# A helical minibinder against a ComFB family protein

The surface covered by the binder was mostly helical, with a strip of hydrophobic side chains bordered by an acidic patch and a lysine. It belongs to a late competence development ComFB family protein from Bacillota, and the sequence used may be a single domain.

Target sequence: MYKLNNIMEQMVLRAIDEVADEQQFCNCPRCRLDIAALALNKLPPRYAVTSRGEAYSRTDCLELQKNLDIISVIFEAIKIVQRKPRHGG

Starting binder, 77 residues: NEEEEEILRRVKERMDKEIESLSPEDAEEVKAILYRNGPKDYKALIEKGLSSSESEAVLIIFILLKRIFRKIIKKLQ

Predicted complex (target, then binder):
């Protein structure tokens, strides 16, 4: 069965967790999704038709530039969420 | 320029710490793969996309290199 997916969603969520390995910020379930939403609204979507177990990212020049953009946007989103966290409210 | 060289130096220091857990033979192989054109690749990334602080630039590039490192380790296994 084929599905239409915005693969940017998984790329952003994965990148947030990678930044969390290297830098302290609140990555509770709510803050994580708030960061992801801010990042996704600033990034172009990447729709793809996928089947189960498909779609691996590869390291190439275009892929590196896009991952640079993603991580940069995530740093900005973290700063915004950390000033007005919504966890616990 | 000197700022770009400092970023590359700090990235390499962080990446070398990740490599330290490997055997000497594997470490040399990983370094050869990871740093084969590395200064040119890192410099192009710095020039193209980083308007952030110096420490954020180091972190961004380090995270990207860790992804490559993990792929290399997976192939060695």
């Amino acid at each position: 069965m084929y599905k239409l997916n915005n693969i940017m969603e998984q790329m952003v969520l994965r990148a947030i967790d990678e930044v969390a390995d290297e830098q302290q910020f609140c990555n509770c379930p709510r803050c994580r999704l708030d960061i992801a939403a801010l990042a996704l609204n600033k990034l172009p979507p990447r729709y793809a038709v996928t089947s189960r177990g498909e779609a691996y990212s590869r390291t190439d020049c275009l892929e590196l530039q896009k991952n640079l953009d993603i991580i940069s946007v995530i740093f900005e989103a973290i700063k915004i969420v950390q000033r007005k966290p919504r966890h616990g409210g | 320029n000197e700022e770009e060289e400092e970023i590359l130096r700090r990235v390499k220091e962080r990446m070398d710490k990740e490599i330290e857990s490997l055997s000497p033979e594997d470490a040399e192989e990983v370094k050869a793969i990871l740093y084969r054109n590395g200064p040119k690749d890192y410099k192009a990334l710095i020039e193209k996309g980083l308007s952030s602080s110096e420490s954020e630039a180091v972190l961004i590039i380090f995270i990207l290199l860790k992804r490559i490192f993990r792929k290399i380790i997976k192939k060695l296994q």

Nothing was tested at the bench, so all structures and effects on binding here are a model's predictions. Each round was compared with the working design, the best so far, and substitutions were kept only if they improved on it. All substitutions were in the binder.

## Round 1: G49→D

G49, in the loop between binder helices 2 and 3, had no steady contact with the target. With aspartate there, predicted affinity fell sharply, and the binder could not be placed reliably. Lost contacts cannot explain this, but the turn may need glycine's backbone freedom.

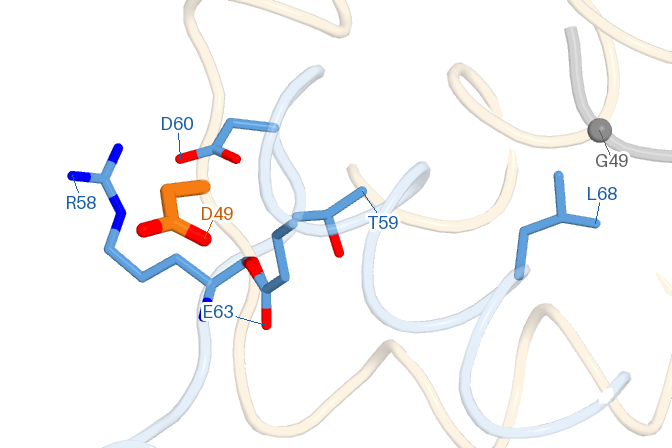
G49→D overlaid on the earlier pose near target D60, E63 and L68, with the old residue gray, the new one orange and the target blue. The close-ups each come from a single predicted structure, whose polar contacts are dashed; a bond that most other predictions lack is treated as absent in the text.

## Round 2: G49→V + F62→Y + R70→E

Alongside the loop glycine, this round changed two helix 3 residues: F62, which lay against target E22, and R70, which grazed target E18 and D21. Predicted binding was weaker, with no dependable pose. A glutamate facing that acidic patch could be repelled, though any of the substitutions might be responsible.

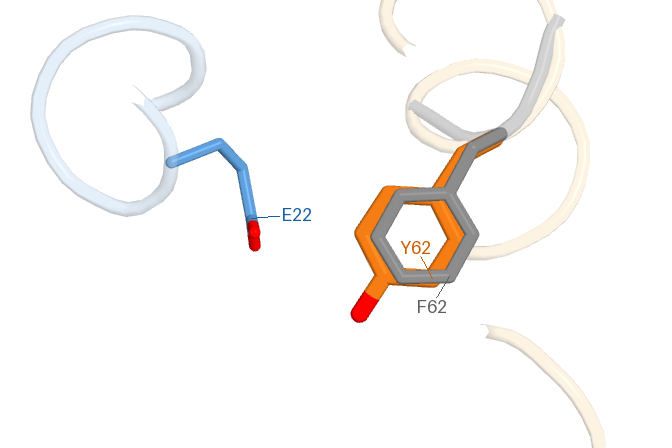
F62→Y beside target E22.

## Round 3: E56→I

E56, on helix 3, rested against target F75 and formed a salt bridge with target K79, despite lying near target E76. Predicted affinity was much lower with isoleucine, and the binding mode became uncertain. Isoleucine can offer the ring a hydrophobic surface but cannot pair with lysine, which suggests the charge mattered.

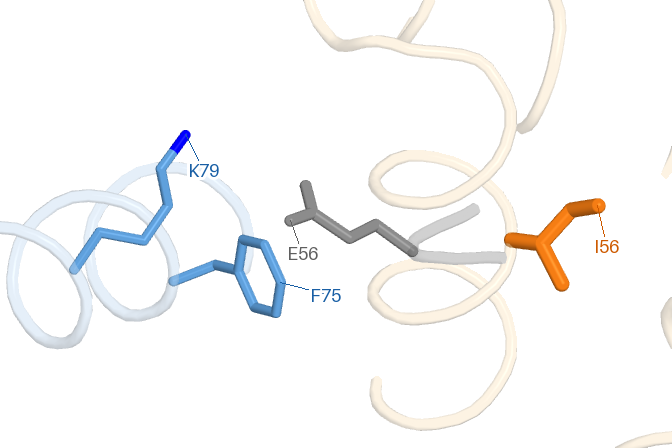
E56→I with target F75 and K79.

## Round 4: F62→H + R67→N

F62 contacted target E22, while R67, further along helix 3, made a salt bridge to target E18 and a hydrogen bond to target N67. The variant was expected to be a far weaker binder and had no convincing pose. Asparagine lacks arginine's reach and charge, a plausible cost, although the histidine may also have contributed.

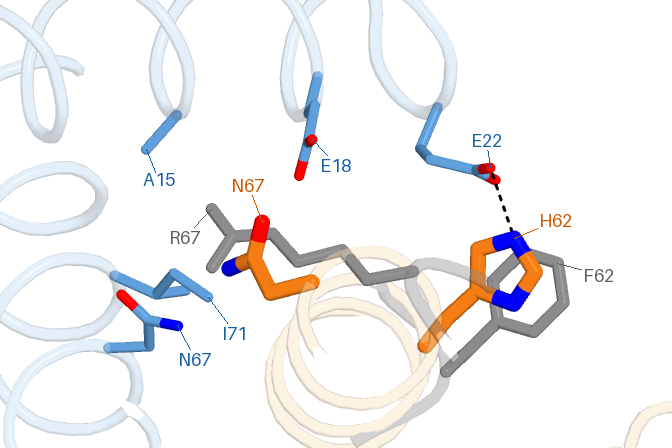
R67→N and F62→H near target E18, E22 and N67.

## Round 5: F62→R

Here the ring lying against target E22 was replaced on its own. Predicted affinity dropped steeply, leaving the binder's position unresolved. Arginine might seem a natural partner for glutamate, but phenylalanine perhaps supplied packing, against the target or within the binder, that the other side chains could not match.

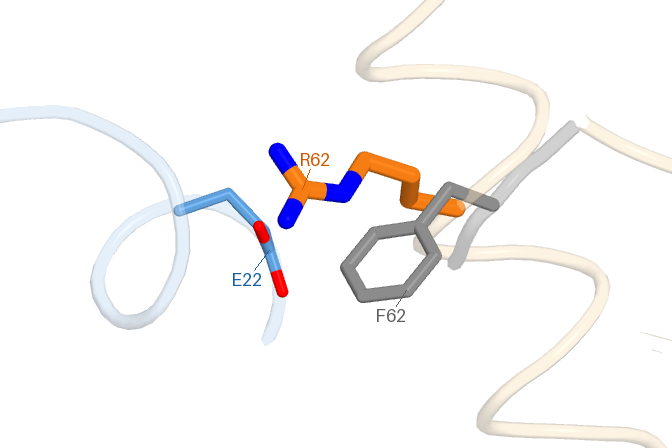
F62→R next to target E22.

## Round 6: L59→F

L59, on helix 3, leaned on target F75. Phenylalanine made predicted binding much weaker, and no trustworthy complex emerged. Both side chains are hydrophobic, so shape was the likelier problem: a rigid ring may not fit where leucine did.

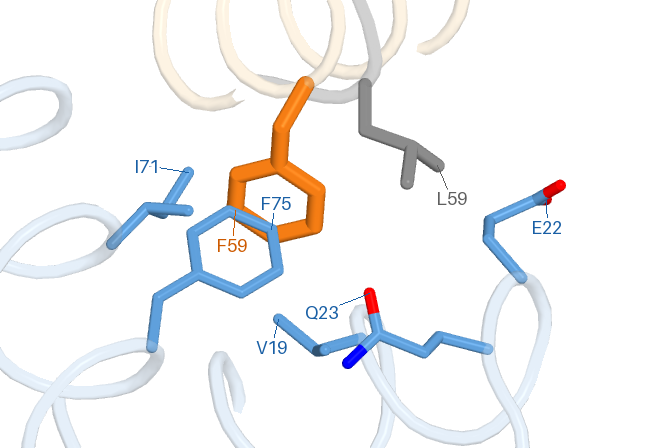
L59→F overlaid on the earlier pose, near target V19, I71 and F75.

## Round 7: P39→D + L45→V + I63→T

On helix 2, P39 made no lasting target contact and L45 only brushed target L64 and L68. I63, on helix 3, sat against target E18, V19 and I71. Predicted affinity was far lower, without a well-defined pose. A smaller, polar threonine in the hydrophobic strip is the obvious suspect, but it was never tested alone.

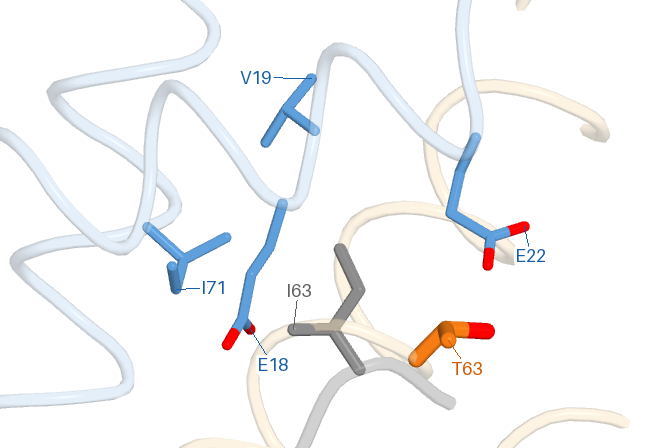
I63→T among target E18, V19, E22 and I71.

## Round 8: G49→F

The loop glycine, with no regular target partner, was exchanged for an aromatic residue. Predicted binding weakened. F49 did reach target L68 and S72, so the added contact was not enough. As with aspartate and valine, a side chain here may have strained the turn.

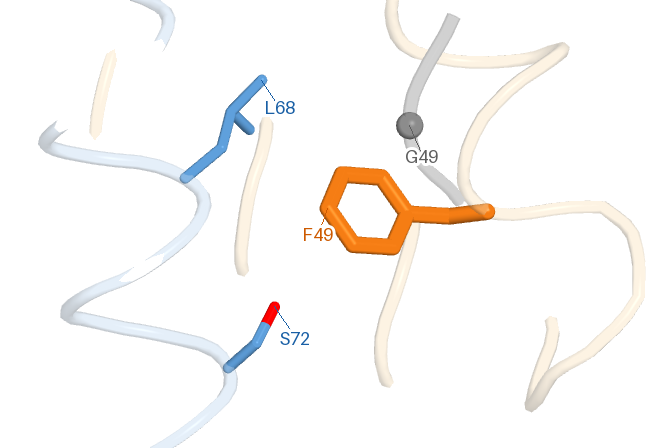
G49→F by target L68 and S72, with the old binder overlaid on the new pose.

## Round 9: E56→M

The glutamate touching target F75 and K79 became a flexible, uncharged methionine. Predicted affinity fell a long way, and the model found no secure placement. Two differently shaped hydrophobic residues had now fared alike, strengthening the inference that the salt bridge was important.

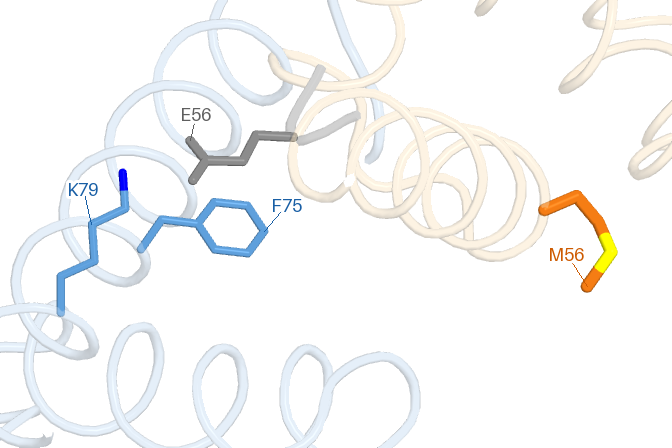
E56→M overlaid on the earlier pose beside target F75 and K79.

## Round 10: L50→S + L59→F + K66→V

L50, in the loop, contacted target L68, L59 met target F75, and K66, on helix 3, paired with target E22. This combination was expected to bind far more weakly, and its pose was unreliable. L59→F had been very costly alone, so the effects of removing the loop leucine and the lysine's charge remained unknown.

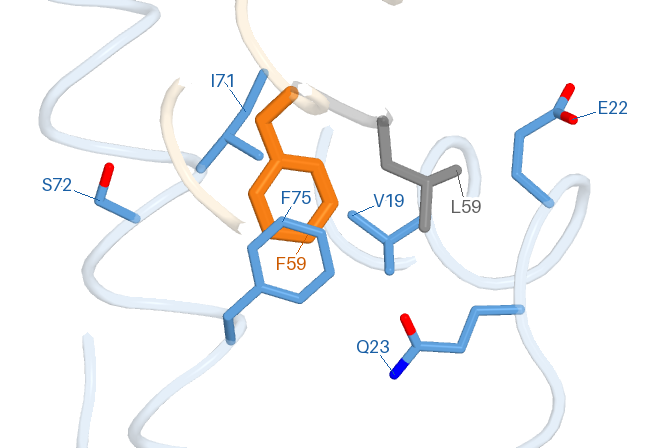
L59→F overlaid on the earlier pose, with target V19, I71 and F75.

## Round 11: D41→A

D41, on helix 2, had no consistent contact with the target. Predicted affinity rose with alanine, and this variant became the working design.

A41 now touched target L64. Elsewhere, binder K48 gained a salt bridge to target D69, binder L50 reached target S72, and binder L64 met target L64, while binder I63 lost target E18. Removing a charge beside a hydrophobic surface probably let helix 2 settle closer, and alanine also favors helical structure.

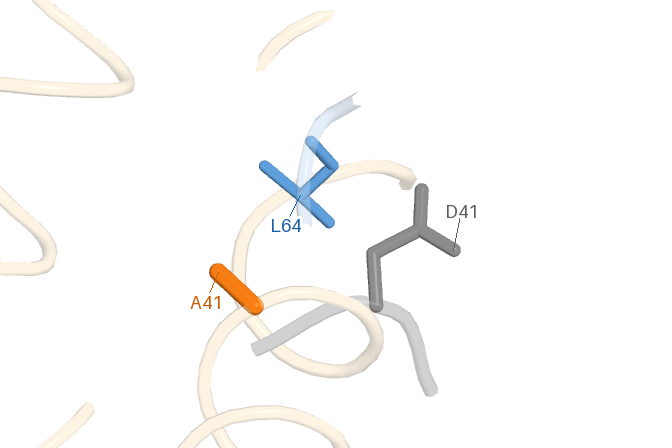
D41→A beside target L64, with the old binder overlaid on the new pose.

## Round 12: K40→M + F62→D + R70→W

In the working design, K40 on helix 2 skimmed target L64, F62 lay against target E22, and R70 formed a salt bridge with target E18. Predicted binding was much weaker, with no credible pose. Adding an acid and removing an arginine would both be expected to hurt opposite the acidic patch, though the individual costs were not separable.

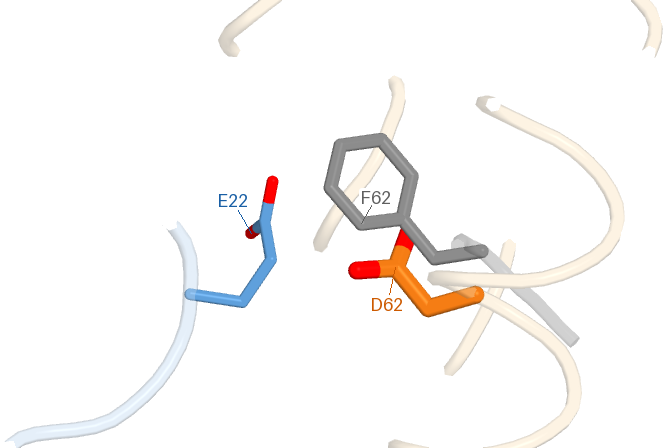
F62→D facing target E22.

## Round 13: L45→E + L64→M

Binder L45 rested on target L68, and binder L64, on helix 3, contacted target L64, N67, L68 and I71. Predicted affinity fell heavily, and the arrangement of the complex was left in doubt. Burying glutamate against a leucine seems the harsher change, but methionine could not be cleared.

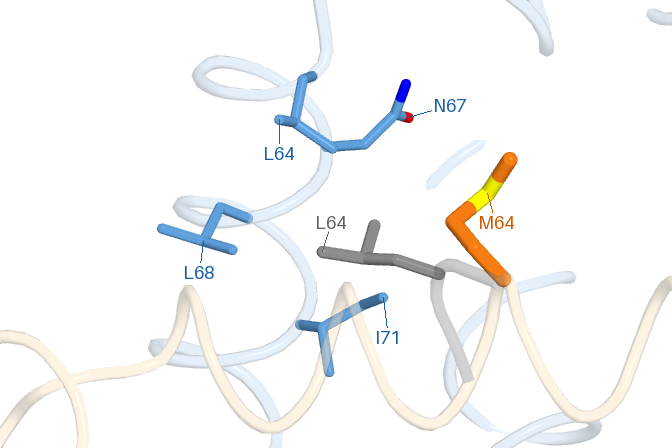
Binder L64→M overlaid on the earlier pose, among target L64, N67, L68 and I71.

## Round 14: R14→H + K66→H

Binder R14, on helix 1, and binder K66 both made salt bridges to target E22. The double histidine variant was expected to be a much weaker binder and could not be positioned with confidence. Histidine is shorter and mostly neutral at physiological pH, so E22 probably lost both charged partners.

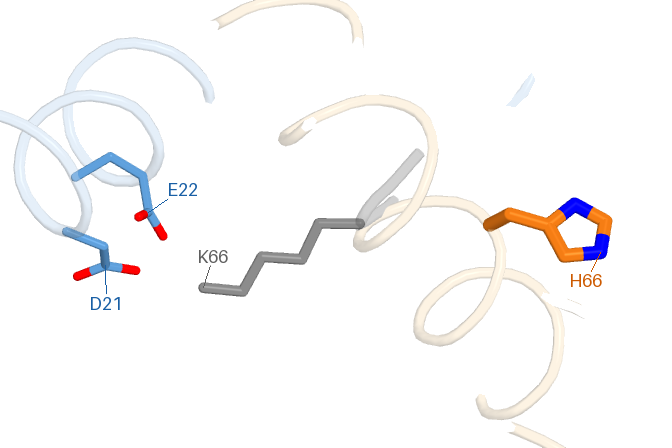
K66→H overlaid on the earlier pose near target D21 and E22.

## Round 15: N37→T + A44→I

Both positions were on helix 2, where N37 had no stable target contact and A44 just reached target Q65 and L68. Predicted affinity was higher, and both substitutions joined D41→A in the working design.

T37 touched target L64, I44 lay against target L64, Q65 and L68, and A41 gained target L68. Binder L64 lost target I71, and binder R67 no longer packed against target E18. Isoleucine plausibly filled space that alanine had left open, although threonine may share the credit.

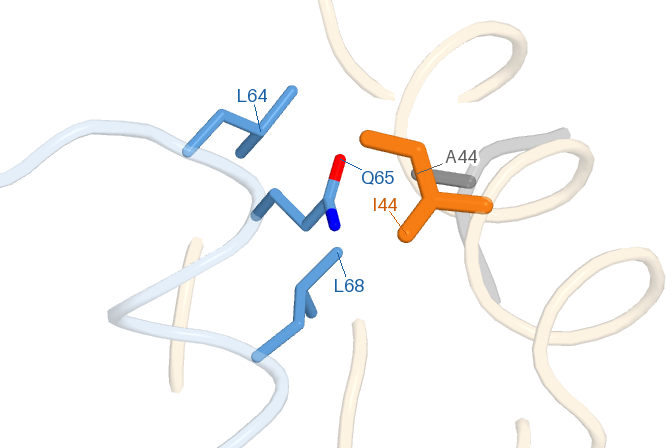
A44→I with target L64, Q65 and L68.

## Round 16: E25→K + E29→Y + L64→Y

E25 and E29, on helix 2, had no persistent target contacts, whereas binder L64 touched target L64, N67 and L68. Predicted binding was stronger, and all three substitutions were kept.

Y64 retained the same partners, K25 and Y29 stayed out of steady contact, and T37 lost target L64. The contacts do not explain the gain. Tyrosine may cover the patch more fully, or losing two glutamates may ease repulsion from an acidic target surface.

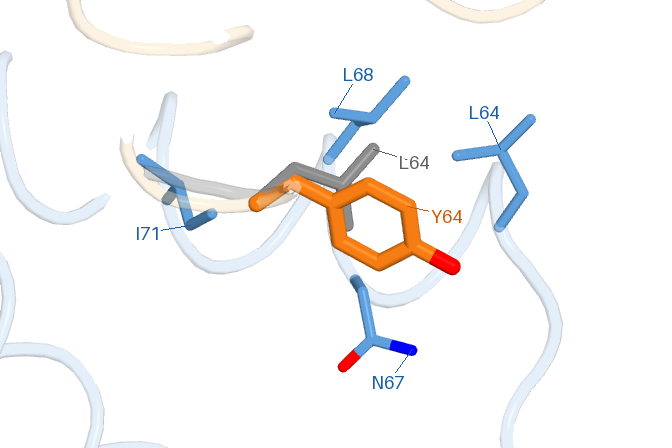
Binder L64→Y with target L64, N67, L68 and I71.

## The resulting design

The best design carried E25→K + E29→Y + N37→T + D41→A + A44→I + L64→Y. Its predicted affinity was much higher than that of the starting binder, and its interface was modelled with confidence.

Final sequence: NEEEEEILRRVKERMDKEIESLSPKDAEYVKAILYRTGPKAYKILIEKGLSSSESEAVLIIFIYLKRIFRKIIKKLQ

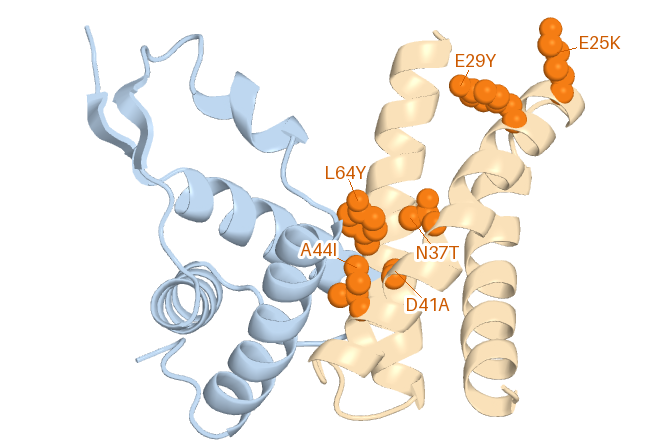
The final complex, with the target pale blue, the binder pale orange and the side chains that differ from the start as orange spheres.

## What this target wants from a binder

The predictions favored hydrophobic coverage of target L64 and L68, supplied by a small residue at binder position 41, aliphatic side chains at 44, 45 and 50, and tyrosine at 64. Binder L59, I60 and I63 covered the rest of the strip, at target V19, I71 and F75. The evidence for 44, 45, 50, 63 and 64 came from combined substitutions, and 60 was never varied.

Around the strip, the favored designs matched charges. Binder R14, K66, R67 and R70 faced target E18, D21 and E22, binder K48 paired with target D69, and binder E56 paired with target K79.

The predictions argued most directly against replacing binder G49 or F62, making E56 hydrophobic, enlarging L59 to phenylalanine, or leaving aspartate at 41. Less certainly, they disfavored new polar residues in the hydrophobic strip and the loss of positive charge opposite the acidic patch.